# Tuning a nanobody against a cobalamin-dependent methionine synthase-like protein

The target is a cobalamin-dependent methionine synthase-like protein from Aminicella lysinilytica.

Target sequence: MKKKILRITEQELHRQAESIFIKACGFDLSKEKDRRMMATARAVWSQEYEGREFPAIIGSFGADTFADGIVDLGDGPISCNIFEGIPEDAVSEVYAFTLTAGEYSIDSDSDMMGYVYADIWGTSYVEAASEYVKSLIDSGIGSGLTLSPEFGPGYFGIPVENTRKLADILRADDIGIQVNDGGLLIPQKSCASIMFAFHDFQLDAPAACVTCQGAKGGCKFCNITKK

Starting nanobody, numbered sequentially along the chain: QVQLQESGGGLVQAGESLRLSCAASGGTSSIYSMGWFRQAPGKEREFVASILWSGTPIYAMDFVKGRFTISRDNSKNTLYLQMNSLKPEDTAVYYCAASTRRFITVFPRLYDYWGQGTQVTVSS

Folding the sequences together gives this model.
Amino acid sequence: MKKKILRITEQELHRQAESIFIKACGFDLSKEKDRRMMATARAVWSQEYEGREFPAIIGSFGADTFADGIVDLGDGPISCNIFEGIPEDAVSEVYAFTLTAGEYSIDSDSDMMGYVYADIWGTSYVEAASEYVKSLIDSGIGSGLTLSPEFGPGYFGIPVENTRKLADILRADDIGIQVNDGGLLIPQKSCASIMFAFHDFQLDAPAACVTCQGAKGGCKFCNITKK
Amino acid sequence: QVQLQESGGGLVQAGESLRLSCAASGGTSSIYSMGWFRQAPGKEREFVASILWSGTPIYAMDFVKGRFTISRDNSKNTLYLQMNSLKPEDTAVYYCAASTRRFITVFPRLYDYWGQGTQVTVSS
């Protein structure tokens, strides 16, 4: 495993995180009501997120970590139905990463809307940081390779119990991330993800498939696993 | 596809209690929060309470907090709303909703799945 630890600044993420936040809230800033609501949300951002750093760990692994529809980075097998459709010889590298937006302090009992906005900001920064990491990986892969979508526990039918395997191999505790008994990352505004670098293969994942558990016997409308 | 089915509504007298249930089926592992909304005749649908997968609840206003309790049984994929000390102004159709978003929300448009609703009627 080749490992990289980085601390992404809030400034590097802000434009994308704000765009994600506005979309998540459904705000139309041409409307005065939504501009007022956004001003309240920006006050919460200033209190909780302005000036933060977002630590991330990236691990790169050889093609030998993927075989027979299974990823094993050294801490046991990780699989889902989608991986069964990936040709073994199409995988050039496997990447894993973890990152956190940290915790926020607003309590829902004292300020319900502040709590809601702080929570949406946290998710917006996790998503922005994930896109930042994907761009960094994409810029570093060889010419002619294509990155897969992000996969991870809780997505694409990958059981959440697999979270500990990713967290342990990446040493997520080095950036303050823990895994509880239910397989959830702590702080909650954290992620752990897998990506493939493909040679002569492209994997498209429709938005509806991101939250799909994968049916036993496969989905008859699934076009991710083309044979 | 997630499907939600409410039960437990009905007619009660003021001061009594009801417990609403919402059974979730289908791709339920993707659900990060579930909530209750209500809609009285001629009024807009309003947020009542929501709960994260982690069990952290939020409530719309102080007047429902303390009378209503939201809870979730993850082993049964079932959401509950315990409603105590019911008042005539609580009369509404109560809707269960689920969100796949990685955040808590009070905005109905951010809930991806909705039940058919269950009527709660509180008489004087």

All structures and binding effects here are computed, and none has been checked by experiment.

## 1. L52N and V106P

The mutations are L52N in CDR2 and V106P in CDR3, and the predicted hold on the target is much tighter. Leu52 only grazes the target's Tyr115 and Gln188, whereas asparagine's polar amide hydrogen bonds to Gln188. Pro106 keeps valine's contact with the target's Met113, adds Val116, and may stiffen the loop. The binder's Thr56 and Ile58 also gain packing on that helix. Either mutation could drive the gain, and both enter the working design.

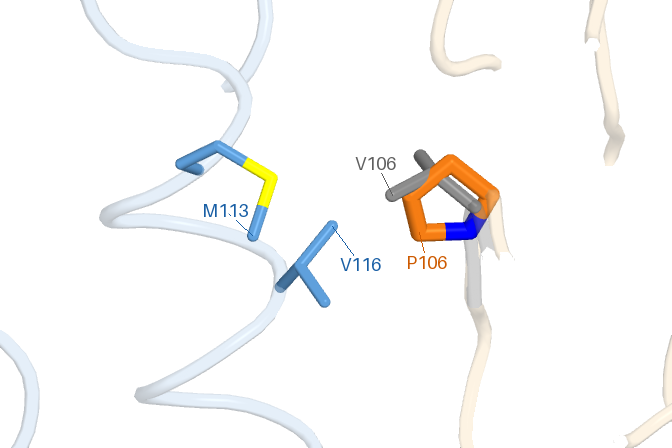
V106P beside the target's Met113 and Val116, with the old side chain gray, the new one orange and target residues blue. Throughout, dashed lines are the polar contacts of just the one model drawn; the text counts only contacts that most of the models share.

## 2. S29F and S54D

The S29F and S54D variant looks like a better binder than the working design in the prediction. Each mutation actually gives up a hydrogen bond: CDR1's Ser29 to the target's Gln213, and CDR2's Ser54 to its Gln188. Phe29 finds no lasting partner, and Asp54 only brushes the surface. However, the binder's Thr28 now packs against the target's Gly154 and Val160 and bonds to the Gly154 backbone. This may outweigh the losses, which include contacts from the binder's Ser30 and Tyr32. Both mutations carry forward.

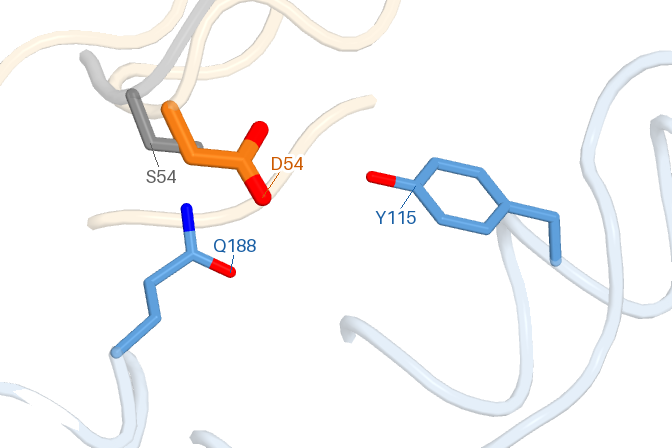
S54D with the target's Tyr115 and Gln188.

## 3. G26T

The G26T variant is predicted to be a weaker binder than the working design. CDR1's Gly26 skims the target's Thr211 to Gln213, and threonine makes no consistent contact. The pose shifts, giving the binder's Tyr32 new hydrogen bonds but costing Thr28 its hold on the target's Gly154 and Val160. The loop may need a backbone shape that glycine adopts most easily, so Gly26 stays.

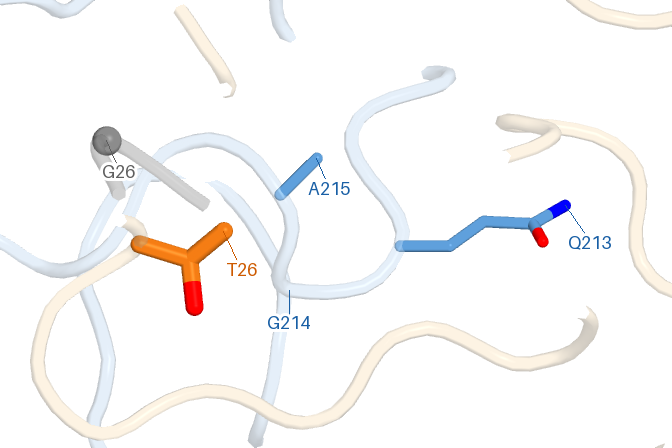
G26T near the target's Gln213, Gly214 and Ala215.

## 4. P106Y

P106Y is likely a major setback for predicted binding. Tyrosine still touches the target's Met113 but loses proline's contact with Val116. In CDR2, Asn52 loses hydrogen bonds to the target's Tyr115 and Asp119, and Pro57 loses its backbone bond to Ser108. A large aromatic ring probably fits this helix less snugly than compact proline, which is kept.

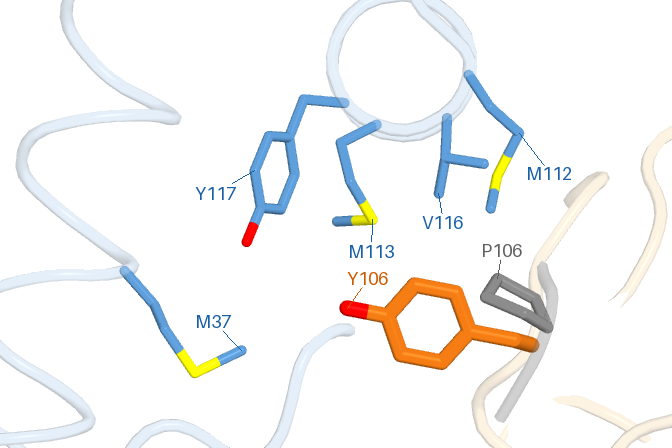
P106Y among the target's Met37, Met112, Met113, Val116 and Tyr117.

## 5. I58L

Here I58L lowers predicted binding. CDR2's Ile58 rests against the target's Met112 and Tyr115, while leucine reaches only Met112. The binder gains some packing elsewhere, but its Thr56 leaves the target's Tyr115, and Asn52 stops bonding to Tyr115 and Asp119. The two side chains are equally large, so isoleucine's branching close to the backbone seems to matter. Ile58 remains.

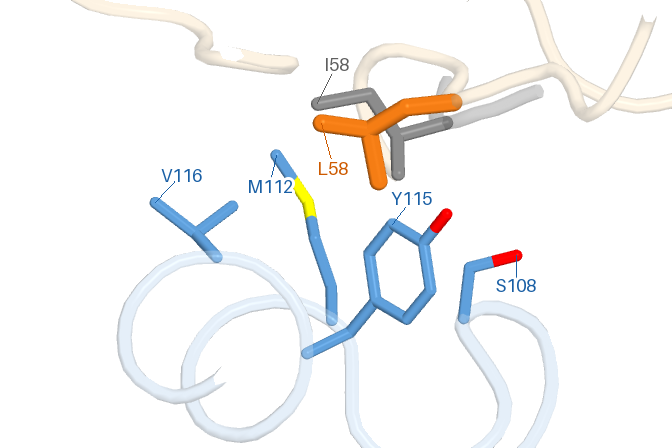
I58L with the target's Ser108, Met112, Tyr115 and Val116.

## 6. P57L and F107I

Once P57L and F107I are introduced, the nanobody is expected to become a much weaker binder. In the working design, Pro57's backbone bonds to the target's Ser108, and CDR3's Phe107 lies against its Met113. The variant has no reliable modeled placement, so its contacts cannot be read. Losing proline's rigidity or phenylalanine's broad ring could be responsible, and neither mutation is kept.

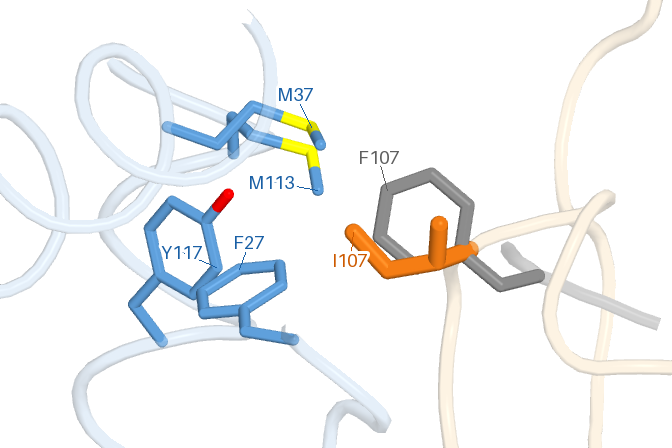
F107I near the target's Phe27, Met37, Met113 and Tyr117.

## 7. I104S

With I104S in CDR3, the modeled grip is far looser. Ile104 packs against the target's Tyr115, Val116 and Asp119, and its backbone bonds to Asp119. With serine, the binding position becomes uncertain. Serine could in principle make the same backbone bond, which suggests that isoleucine's hydrophobic bulk is the important feature. Ile104 stays.

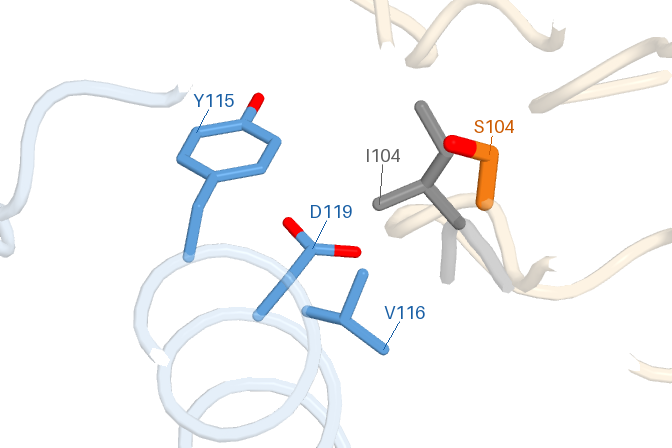
I104S overlaid on the earlier pose, beside the target's Tyr115, Val116 and Asp119.

## 8. T100L and R101V

The T100L and R101V variant looks like a worse binder in the model. In CDR3, Leu100 packs on the target's Thr211 just as threonine does, but valine cannot replace Arg101's salt bridge to the target's Glu127. The binder's Asn52, Phe103 and Ile104 also lose contacts. The missing charge pair is a plausible cause, though it is not tested alone. Both mutations are dropped.

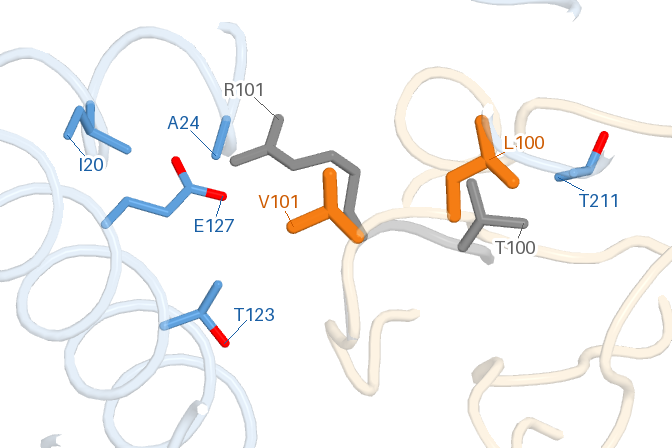
T100L and R101V with the target's Ile20, Ala24, Thr123, Glu127 and Thr211.

## 9. G26P

The G26P variant is computed to bind more weakly than the working design. Proline only grazes the target's Gln213. The binder's Thr28 and Ile31 let go of the target's Gly154, although Ser30 picks up a bond to its backbone. As with threonine, replacing this glycine seems to disturb how CDR1 settles, so it is retained.

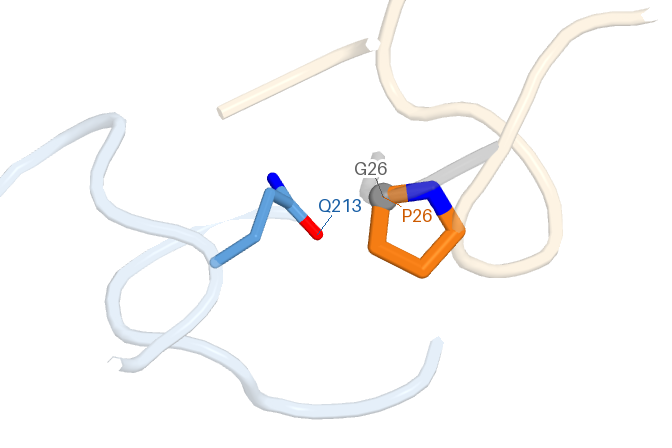
G26P beside the target's Gln213, with the old binder overlaid on the new pose.

## 10. D54N and R102L

Combining D54N and R102L is likely a setback for modeled binding. Asn54, like aspartate, hardly meets the target. CDR3's Leu102 preserves arginine's backbone bonds to the target's Thr123 and Lys189 and packs on Tyr155. Farther along the loop, Leu110 loses the target's Ala24 and Tyr113 loses its bond to Thr211. Both mutations remove a charge, but the contacts do not single out either, and neither is adopted.

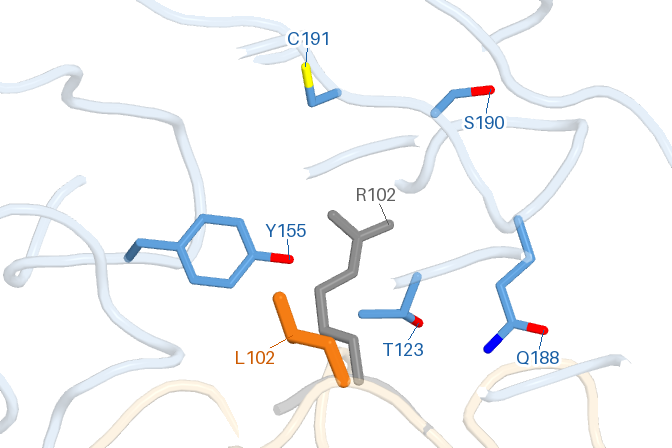
R102L among the target's Thr123, Tyr155, Gln188, Ser190 and Cys191.

## 11. Y32D

Here Y32D sharply lowers predicted binding. CDR1's Tyr32 touches the target's Thr211 only lightly, and aspartate has no stable contact. Meanwhile, the binder's Thr28 loses the target's Val160, and Ile31 loses Tyr155. The ring may support its neighbors in a way a small charged group cannot. Tyr32 is kept.

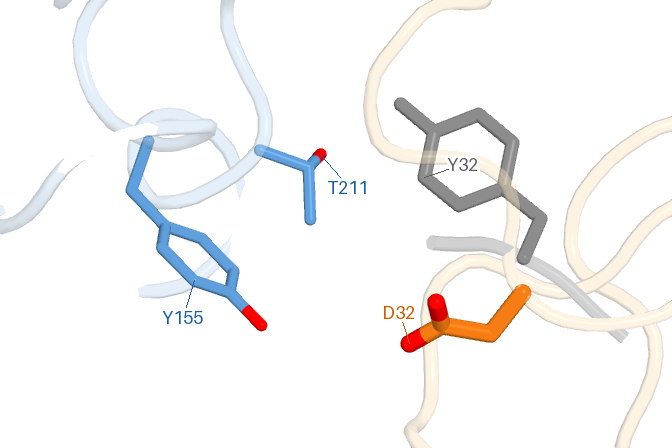
Y32D with the target's Tyr155 and Thr211.

## 12. Y32E

Once Y32E is introduced, the nanobody is predicted to become a far weaker binder. The longer glutamate just reaches the target's Gln188, but the binder's Thr28 again loses the target's Val160, and Ile31 loses Gly154. Both acids disturb the same neighbors, pointing to the missing ring, the added negative charge, or both. The working design is unchanged.

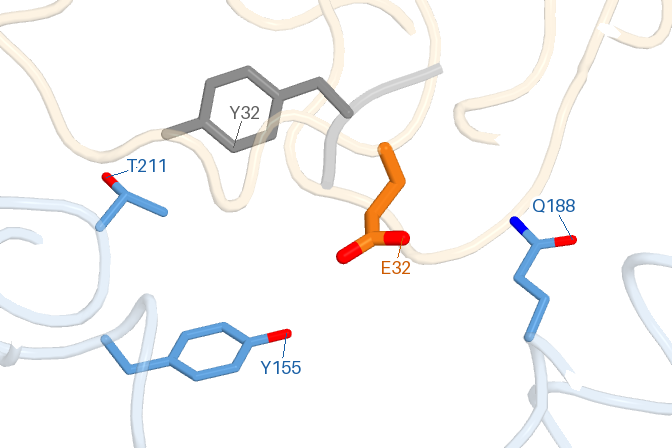
Y32E with the target's Tyr155, Gln188 and Thr211.

## 13. I58Q and Y113F

With I58Q and Y113F, the computed hold is much looser. Glutamine puts a polar amide where Ile58 packs against the target's Met112 and Tyr115. In CDR3, phenylalanine lacks the hydroxyl with which Tyr113 bonds to the target's Thr211. No dependable pose emerges, and either loss could contribute. Both mutations are discarded.

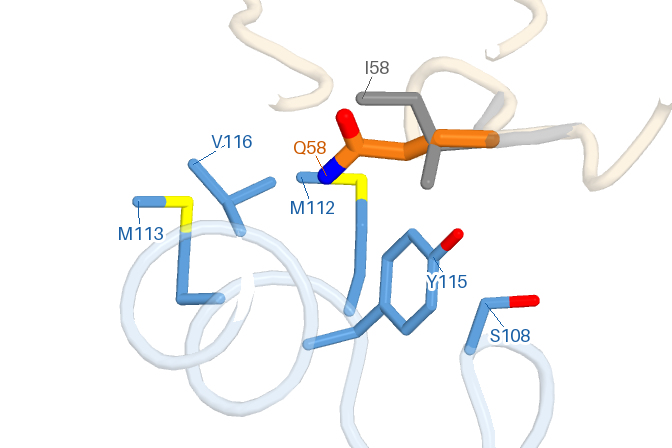
I58Q overlaid on the earlier pose, near the target's Ser108, Met112, Met113, Tyr115 and Val116.

## 14. W53S

The W53S variant looks like a better binder than the working design in the model. CDR2's Trp53 packs on the target's Leu184 and Gln188 and hydrogen bonds to Gln188. Serine keeps a bond to Gln188 while giving up the packing. The contacts alone do not explain the gain, though a small polar residue may sit more comfortably here. W53S is kept.

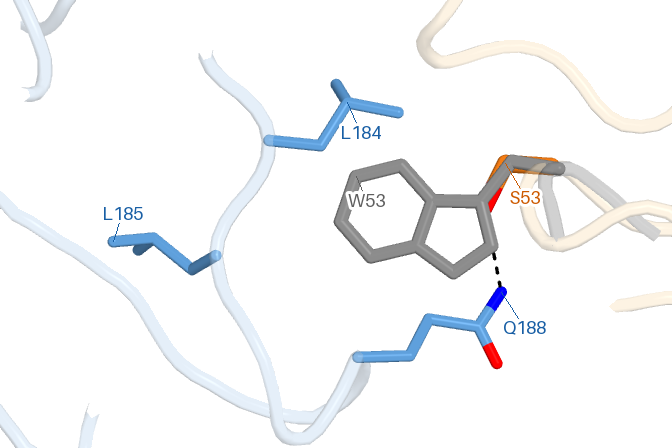
W53S beside the target's Leu184, Leu185 and Gln188.

## What the target wants from a binder

The best design carries S29F, L52N, W53S, S54D and V106P. It has a confidently modeled interface and is predicted to bind far better than the starting nanobody.

Final sequence: QVQLQESGGGLVQAGESLRLSCAASGGTFSIYSMGWFRQAPGKEREFVASINSDGTPIYAMDFVKGRFTISRDNSKNTLYLQMNSLKPEDTAVYYCAASTRRFITPFPRLYDYWGQGTQVTVSS

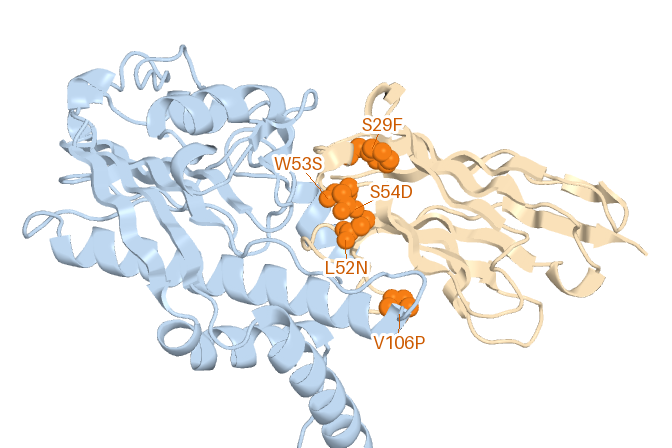
The final complex, with the target pale blue, the binder pale orange and side chains that differ from the start as orange spheres.

The predictions favor close-fitting hydrophobic side chains along the target's helix from Met112 to Thr123, supplied by the binder's Ile58, Phe103, Ile104, Pro106 and Phe107. Beside that patch, they favor small polar groups: the binder's Asn52 bonds to the target's Tyr115, Asp119 and Gln188, and Ser53 also bonds to Gln188. The binder's Arg102 ties into the target's Thr123, Tyr155 and Lys189, while CDR1's Thr28 and Ile31 cover the loop around the target's Gly154.

On the binder, the models argue against replacing Gly26, putting an acid at 32, swapping Ile58 for leucine, shrinking Ile104 to serine or placing a bulky tyrosine at 106. More tentatively, since these residues change only in pairs, they favor keeping Pro57, Arg101, Arg102, Phe107 and Tyr113.